An arginine on one strand of the target lies between the antibody's two chains, meeting an acidic side chain from one and a basic side chain from the other. The target is a YCII-related domain-containing protein from Nocardiaceae, and the binder is an antibody Fv.

Target: MARKHEYFTDLYTDALIGFAAFTHLPASVVRTAAGYAIRADAGFGRFLLATNGDQGLAEARTDLDTWTVEIHESTPIGADLLATETDRDLVAAYGRAVERLEFEGSWSPVEVALDRPVTIVEGAA

Starting design: VH: QVQLQESGPGLVKPSQTLSLTCSFSGFSLSIRGVGVGWIRQPSGKGLEWLAHIFSDDDKDYNPSLKSRLTISKDTSKNQVSLKITSVTAADTAVYFCAHIDGLNDVFAYWGQGTLVTVSS VL: DIQMTQSTSSLSASVGDRVTITCRASQSFIGFVNWYQQKPGKAVKLLIYYTSNLHSGVPSRFSGSGSGTDYTLTISSLQQEDFATYFCQQHSSRPRTFGQGTKLEIK

Predicted structure:
């Protein structure tokens, strides 16, 4: 039900804002087969999932949150796990995951292109 | 490589139970985060999600139909089944099964569909 | 429930045209839209997931964008094989819901 999505979005608003501000990647709470998670798309079929509980996002926050960031690459049938890092600080976990991939040559920073407002005109031209 | 095939009765009488089977290859429901979903399409109309089941036996149903739906899986046979009880003419549709990539939450590959007609 | 509306049921175009198909959510949400292609007698194909990501094997002439209530699928230069029906689908809220479809027809 939409109530759980809203619940997690409200509970993790600070994490969503802070992550998006640091990474310049839009972030959202999403439902996955592995539970609720914070997702951000990193380009080239790559995406991040962040969780702080055993079955996704924890239903209660504590001062001692432990964040796991997984970086995945989409495949035809699912996704490959490229990196996973854990930290009490979500941004630090992300930073270490990216740094490891960059060191291995498996990651190039994606230059953020500012999305422009879209004037939607349906049709053919 | 991923293939799904729906099988069903073709014709079902009102008030009976409709049973559908999805047989698939190229993936397994033993893989974490993988699922199968059922979608239907009445003639000339849009798509309606019915249910899904994932490898960990997590199930969910369209709330408007939940009391009539049962989804189940047989991992060793690469099959997923859907039952719809107490059918009416409104259940006449093409029924699709589809592979679900549960991390991206998408119906990545679909079967060709099987037509089920509910008629006296 | 979030309803997805494709207000245009049929759109005529010629090979080489730039085509834009729209999809509108019944309410604003921080969410994502998938796009699918359906041809008679063939399995439905995933084109775009999470609003703007191309599925494996999908030609680069397809793109998706949008946020809030308004989402688009664009074909930059229409090919003969692109005449089909296109569906959007939201997956941020349950139940999963689809647009009614837009049939792209030869002009």
């Amino acid at each position: 039900m939409a109530r759980k999505h809203e619940y997690f979005t409200d509970l993790y608003t600070d994490a969503l804002i802070g992550f998006a501000a640091f990474t310049h990647l839009p972030a959202s709470v999403v439902r996955t087969a592995a539970g609720y998670a914070i997702r951000a798309d990193a380009g080239f079929g790559r995406f991040l999932l962040a969780t702080n509980g055993d079955q996704g996002l924890a239903e209660a926050r504590t001062d001692l949150d432990t964040w796991t960031v997984e970086i995945h690459e989409s495949t035809p049938i699912g996704a490959d796990l490229l990196a996973t890092e854990t930290d009490r600080d979500l941004v630090a976990a992300y930073g270490r995951a990216v740094e490891r991939l960059e060191f291995e040559g498996s990651w190039s920073p994606v230059e953020v292109a500012l999305d422009r407002p879209v004037t939607i005109v349906e049709g053919a031209a | 490589q991923v293939q799904l095939q729906e099988s069903g009765p073709g014709l079902v009488k009102p008030s009976q139970t409709l049973s559908l089977t999805c047989s698939f290859s190229g993936f397994s429901l033993s893989i974490r985060g993988v699922g199968v979903g059922w979608i239907r399409q009445p003639s000339g109309k849009g798509l309606e999600w019915l249910a899904h089941i994932f490898s960990d036996d997590d199930k969910d149903y369209n709330p408007s139909l939940k009391s009539r739906l049962t989804i189940s899986k047989d991992t060793s046979k690469n099959q997923v089944s859907l039952k719809i009880t107490s059918v009416t003419a409104a259940d006449t549709a093409v029924y699709f099964c589809a592979h679900i990539d549960g991390l991206n939450d998408v119906f990545a590959y679909w079967g060709q569909g099987t037509l089920v007609t509910v008629s006296s | 429930d979030i309803q997805m509306t494709q207000s245009t049921s049929s759109l005529s175009a010629s090979v080489g045209d730039r085509v834009t198909i729209t999809c509108r959510a019944s309410q604003s949400f921080i969410g994502f839209v998938n796009w699918y292609q359906q041809k008679p007698g063939k399995a439905v194909k995933l084109l775009i997931y999470y609003t703007s990501n191309l599925h494996s094997g999908v030609p680069s002439r397809f793109s998706g964008s949008g946020s809030g209530t308004d989402y688009t699928l664009t074909i930059s230069s229409l090919q003969q094989e692109d005449f089909a029906t296109y569906f959007c689908q939201q997956h941020s809220s349950r139940p999963r819901t689809f647009g009614q479809g837009t049939k792209l027809e030869i002009k």

Binder residues carry H: (heavy) or L: (light) and are numbered sequentially along each chain; target residues have no prefix. Each trial edits the incumbent, the best design so far. All structures and outcomes are predicted rather than measured, and real binding may differ.

## Trial 1

Q: H:Phe54 in CDR-H2 rests against Ala33, and H:Asp101 in CDR-H3 against Gly78. What do H:Phe54→Met and H:Asp101→Tyr do to affinity?

A: They sharply lower predicted affinity, so the starting design stays. No reliable pose emerges. Losing a ring beside Ala33 or crowding Gly78 could be responsible.

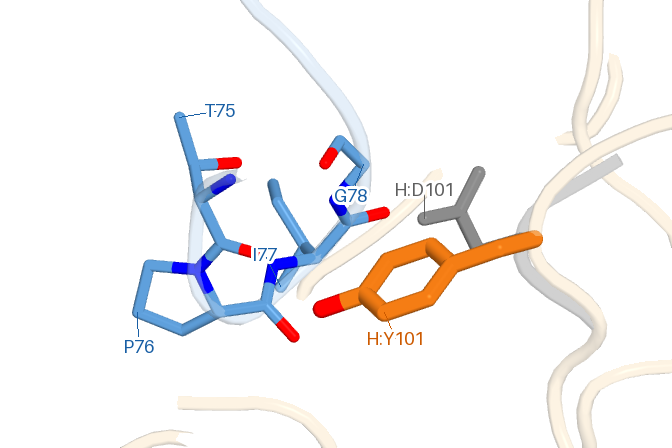
H:Asp101→Tyr is overlaid on the earlier pose near Ile77 and Gly78, with the old side chain gray, the new orange and target residues blue. These views use one predicted model apiece and draw its polar contacts as dashes; some don't hold up in repeat predictions, and the text doesn't count them.

## Trial 2

Q: H:Gly102 shares a backbone hydrogen bond with Ala33, H:Asn104 bonds to Arg39 and Ser74 while touching Phe47, and L:Ile30 grazes His5 and Ser28. Are H:Gly102→Asp, H:Asn104→Pro and L:Ile30→Tyr expected to enhance or reduce affinity?

A: They are expected to reduce it, and are dropped. The pose is uncertain, but proline cannot supply asparagine's side-chain hydrogen bonds, which may contribute.

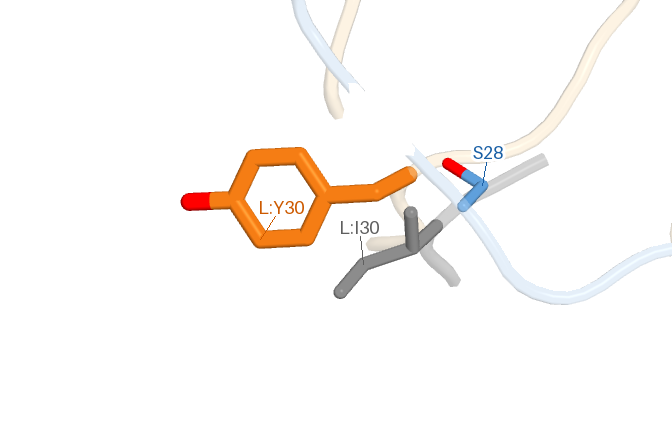
L:Ile30→Tyr is overlaid on the earlier pose beside Ser28.

## Trial 3

Q: H:Asp105 brushes Arg31, H:Tyr109 lies against Pro76 and Ile77 and bonds to the proline's backbone, and L:Tyr49 bonds to Ser74. How do H:Asp105→Arg, H:Tyr109→Phe and L:Tyr49→Ile alter the interaction?

A: The modelled interaction is greatly diminished, and the incumbent stays. The variant cannot be placed confidently; a new positive charge near Arg31 is one suspect.

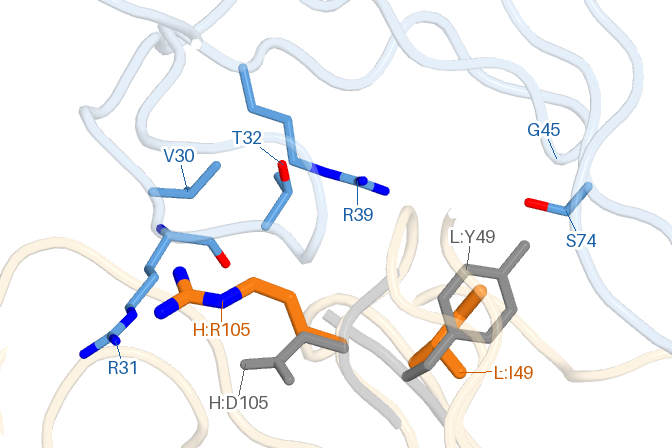
H:Asp105→Arg and L:Tyr49→Ile are overlaid on the earlier pose near Arg31 and Ser74.

## Trial 4

Q: H:Phe54 still meets Ala33, H:Tyr109 meets Pro76 and Ile77, and L:Tyr49 meets Ser74. After H:Phe54→Tyr, H:Tyr109→Phe and L:Tyr49→Ser, how well does the binder bind?

A: Better than before, by prediction, and all three edits carry forward. Both heavy-chain rings keep their packing, but H:Phe109 lacks the bond to Pro76, L:Ser49 has no lasting contact, and some framework packing on the target's C-terminal tail disappears. These contacts do not explain the gain.

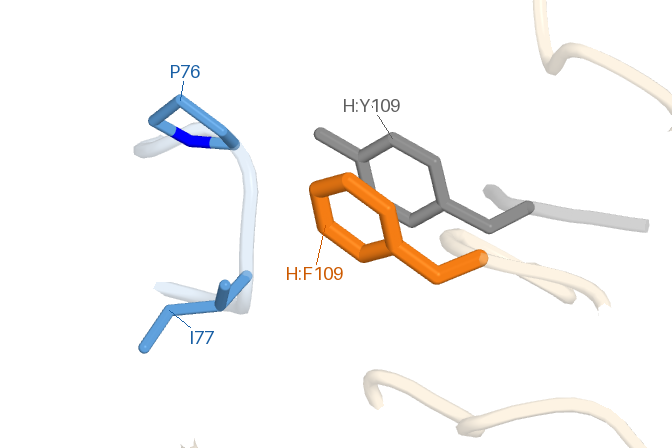
H:Tyr109→Phe is shown with Pro76 and Ile77.

## Trial 5

Q: H:Ile31 in CDR-H1 has no stable target contact, and L:Ser93 in CDR-L3 just reaches Ala2. Are H:Ile31→Thr and L:Ser93→Val favourable for binding?

A: Yes, the prediction is favourable, and this becomes the incumbent. H:Thr31 still has no steady partner, while L:Val93 settles against Ala2. That small nonpolar contact may help, though neither edit is tested alone.

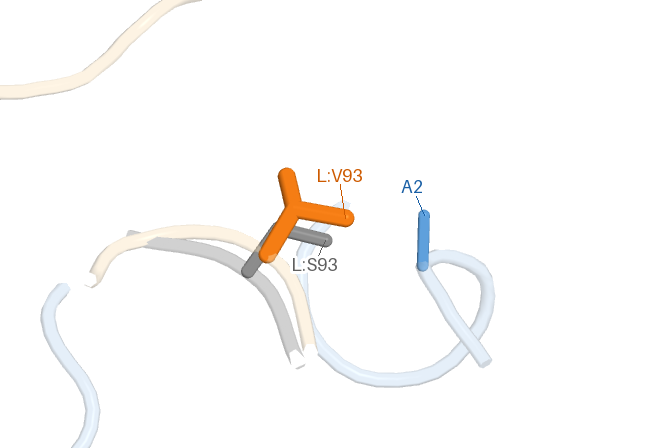
L:Ser93→Val is shown beside Ala2, with the old binder overlaid on the new pose.

## Trial 6

Q: L:Tyr50 in CDR-L2 leans on Arg39, and L:Arg94 presses against Arg31 despite their like charges. How is binding affected by L:Tyr50→Phe and L:Arg94→Lys?

A: Very negatively, in the model, so neither is kept. No dependable pose shows why. The pair removes a hydroxyl while leaving a positive charge at L:94.

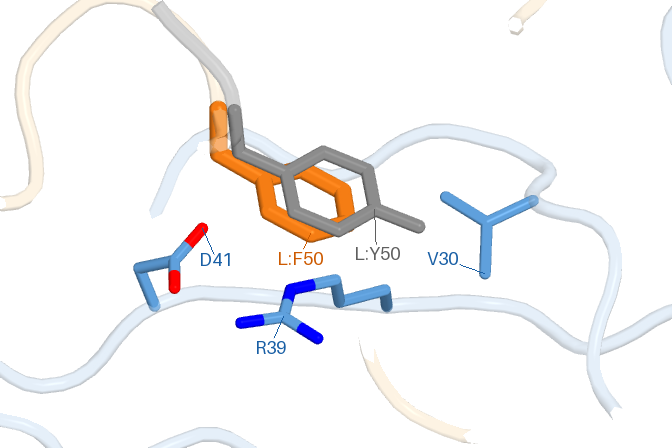
L:Tyr50→Phe is shown with Val30, Arg39 and Asp41.

## Trial 7

Q: L:Ile30 in CDR-L1 grazes His5, and L:Asn53 in CDR-L2 hydrogen-bonds to Asp41. What do L:Ile30→Ser and L:Asn53→Arg do to affinity?

A: They lower computed affinity and are discarded. The L:Ser30 backbone bonds to His5, and L:Arg53 forms a salt bridge with Asp41. Both look attractive, leaving the loss unexplained.

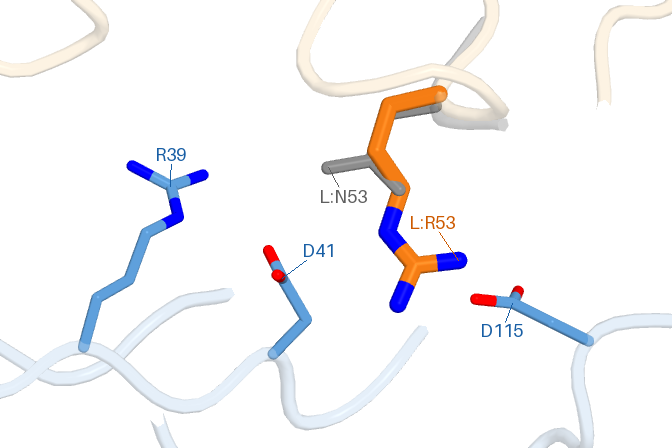
L:Asn53→Arg is shown with Arg39, Asp41 and Asp115.

## Trial 8

Q: H:Arg32 forms a salt bridge with Glu70, H:Gly102 bonds to Ala33's backbone, and H:Phe109 covers Pro76 and Ile77. Are H:Arg32→Ser, H:Gly102→Asn and H:Phe109→Trp expected to enhance or reduce affinity?

A: A reduction is expected, and the incumbent holds. In a different pose, H:Ser32 and H:Asn102 both bond to Ala33's backbone, while H:Trp109 finds no steady partner. The new contacts may not repay the lost salt bridge and packing.

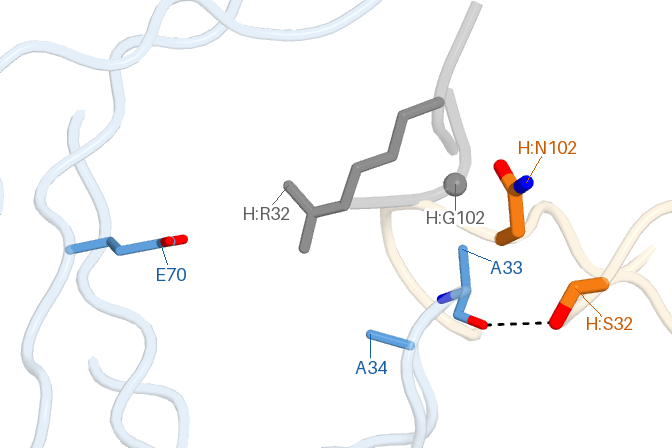
H:Gly102→Asn and H:Arg32→Ser are shown with Ala33, Ala34 and Glu70.

## Trial 9

Q: H:Tyr54 rests on Ala33, and L:Arg94 on Arg31. How do H:Tyr54→Thr and L:Arg94→Tyr alter the interaction?

A: The predicted interaction is greatly diminished, so the incumbent remains. H:Thr54 only skims Ala33, and L:Tyr94 only skims Ala2 and Arg31. Lost packing may outweigh any relief of charge repulsion.

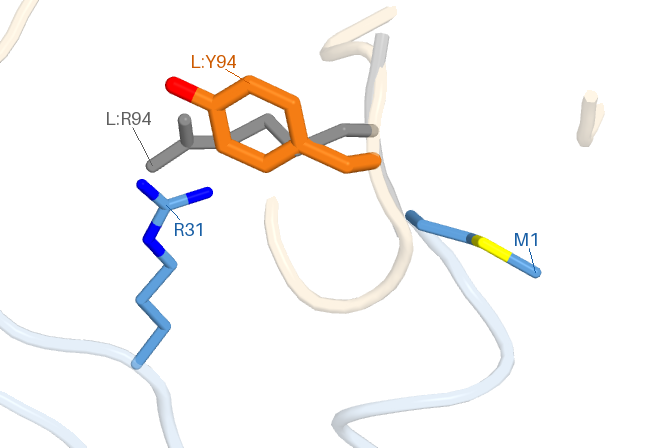
L:Arg94→Tyr is shown with Met1 and Arg31.

## Trial 10

Q: H:Phe109 contacts Pro76 and Ile77, L:Val93 contacts Ala2, and L:Arg94 adjoins Arg31. After H:Phe109→Tyr, L:Val93→Ser and L:Arg94→Tyr, how well does the binder bind?

A: It is predicted to bind better, and becomes the incumbent. The pose shifts: H:Tyr109 and L:Ser93 make no lasting contact, and L:Tyr94 brushes Arg31. H:Tyr54 leaves Ala33 to hydrogen-bond with Arg31, while H:Arg32 trades Glu70 for Ala33 and the backbone of Ala34.

Removing a positive charge beside Arg31 plausibly helps. Since L:Tyr94 also appears in trial 9, any benefit seems to depend on context, perhaps on keeping H:Tyr54.

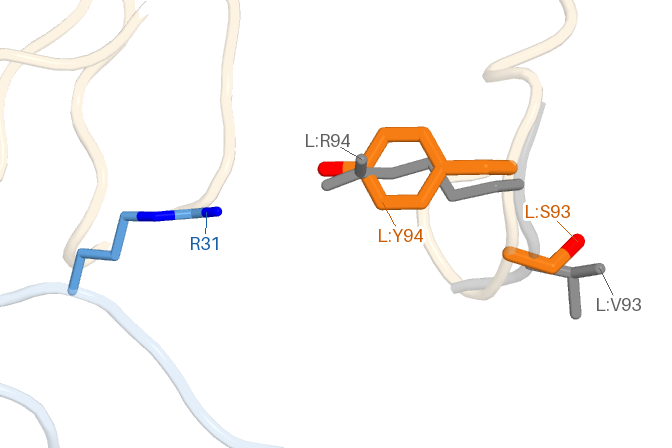
L:Arg94→Tyr and L:Val93→Ser are shown near Arg31, with the old binder overlaid on the new pose.

## Trial 11

Q: H:Asp58 in CDR-H2 touches Lys4, bonds to His5's backbone and forms a salt bridge with Arg31; H:Ile100 has no steady contact. Are H:Asp58→Glu and H:Ile100→Leu favourable for binding?

A: No, they are computed to be strongly unfavourable, and are dropped. H:Glu58 keeps the salt bridge but bonds to Tyr36. The pose shifts, breaking the bonds from H:Arg32 to Ala34, H:Tyr54 to Arg31 and H:Asp56 to Tyr36. The longer acid may disturb this network, or leucine may reshape CDR-H3.

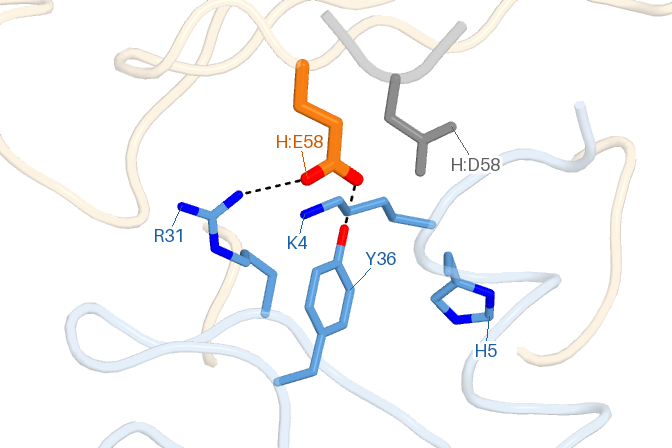
H:Asp58→Glu is shown with Lys4, His5, Arg31 and Tyr36.

## Trial 12

Q: H:Gly102 skims Val30 and Arg31, H:Asn104 bonds to Arg39, and L:Asn53 bonds to Asp41 and Gly45's backbone. How is binding affected by H:Gly102→Pro, H:Asn104→Gln and L:Asn53→Ser?

A: Very negatively, by prediction, so the incumbent stands. In a shifted pose, H:Pro102 only grazes Arg31 through Ala33, H:Gln104 grazes Arg39, and L:Ser53 grazes Asp41. Some contacts form elsewhere, but the same three bonds break as in trial 11. Asparagine's reach may suit both polar sites, though proline could also distort the loop.

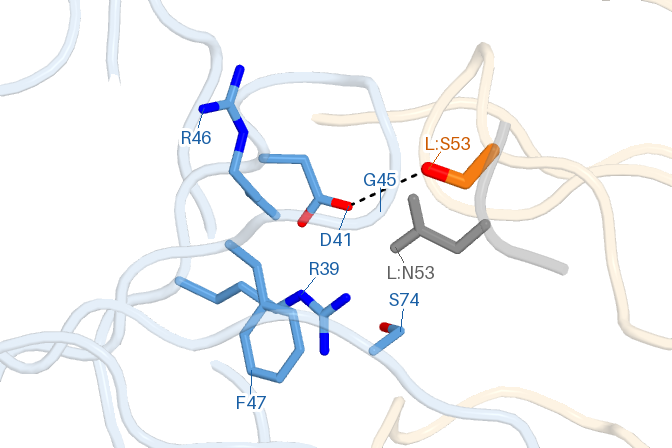
L:Asn53→Ser is shown with Arg39, Asp41 and Gly45.

## Trial 13

Q: H:Tyr54 and H:Asp58 both hold Arg31, while L:Ser52 lightly touches Gly43 and Phe44. What do H:Tyr54→Gln, H:Asp58→Glu and L:Ser52→Trp do to affinity?

A: They lower predicted affinity steeply, and none is kept. With no trustworthy pose, the missing ring at H:54 and the added bulk at L:52 are only possible causes.

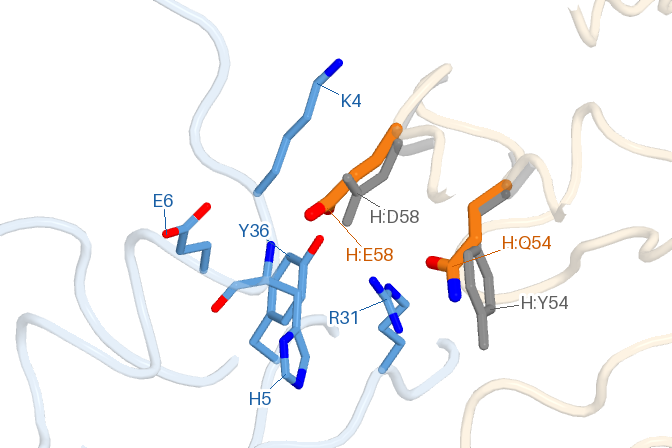
H:Asp58→Glu and H:Tyr54→Gln are overlaid on the earlier pose near Lys4, Arg31 and Tyr36.

## Trial 14

Q: H:Asp58 meets Lys4, His5 and Arg31, and L:Tyr50 lies across Arg39 and Asp41. Are H:Asp58→Glu and L:Tyr50→Arg expected to enhance or reduce affinity?

A: Neither: expected affinity is about the same, and the incumbent stays. H:Glu58 keeps the Arg31 salt bridge and bonds to Tyr36. L:Arg50 pairs with Asp41 and bonds to Ser28 and Arg39's backbone, but approaches Arg39's like charge.

The three bonds lost in trial 11 go again, while H:Asp56 and H:Gly102 gain bonds to Arg31. Gains may balance losses, so H:Glu58 alone need not explain the earlier large drops.

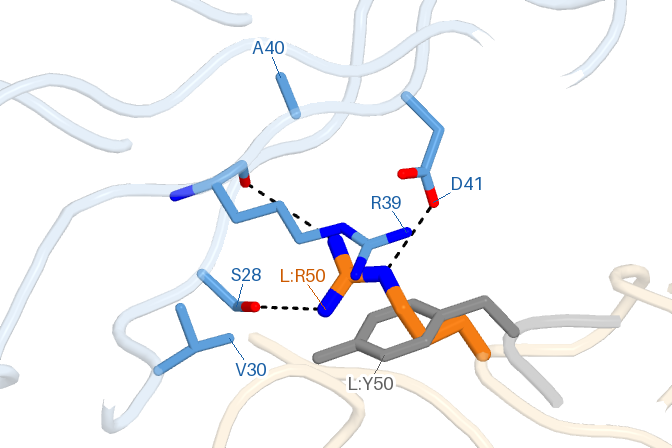
L:Tyr50→Arg is shown with Ser28, Arg39 and Asp41.

## What the target wants

The best design comes from trial 10 and is predicted to be far better than the start. Its net edits are H:Ile31→Thr, H:Phe54→Tyr, L:Tyr49→Ser and L:Arg94→Tyr.

Final design: VH: QVQLQESGPGLVKPSQTLSLTCSFSGFSLSTRGVGVGWIRQPSGKGLEWLAHIYSDDDKDYNPSLKSRLTISKDTSKNQVSLKITSVTAADTAVYFCAHIDGLNDVFAYWGQGTLVTVSS VL: DIQMTQSTSSLSASVGDRVTITCRASQSFIGFVNWYQQKPGKAVKLLISYTSNLHSGVPSRFSGSGSGTDYTLTISSLQQEDFATYFCQQHSSYPRTFGQGTKLEIK

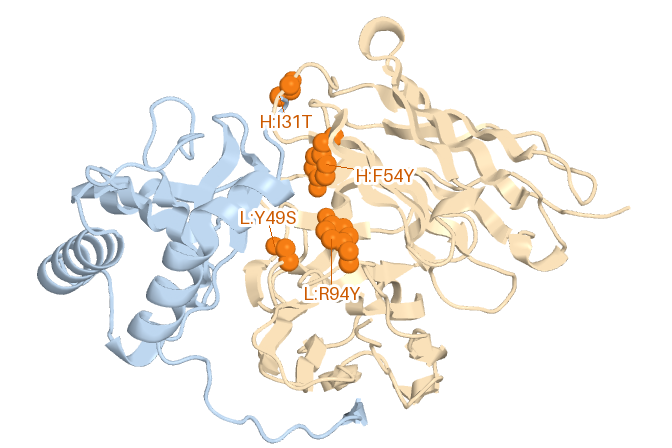
The final complex shows the target in pale blue and the binder in pale orange, with side chains that differ from the start as orange spheres.

The predictions favour surrounding Arg31 with a hydrogen-bonding aromatic ring at H:54, an acid at H:58, the backbone of H:Leu103 and an uncharged tyrosine at L:94. Nearby, H:Asp56 bonds to Tyr36, and H:Arg32 engages Ala33, Ala34 and Gln55. Around Arg39 and Asp41, they favour short amides at H:104 and L:53, with aromatic rings at L:32 and L:50, although arginine at L:50 is tolerated alongside H:Glu58. The light-chain framework, notably L:Arg18, L:Thr20 and L:Thr22, holds the tail from Ile120 to Ala125 through backbone bonds and packing, but no trial edits those residues.

Because edits come in groups, these preferences remain inferences. The predictions argue against removing the ring at H:54, placing positive charge beside Arg31, or putting proline at H:102 or H:104. They also caution against judging a design by one new salt bridge or by how conservative its edits look.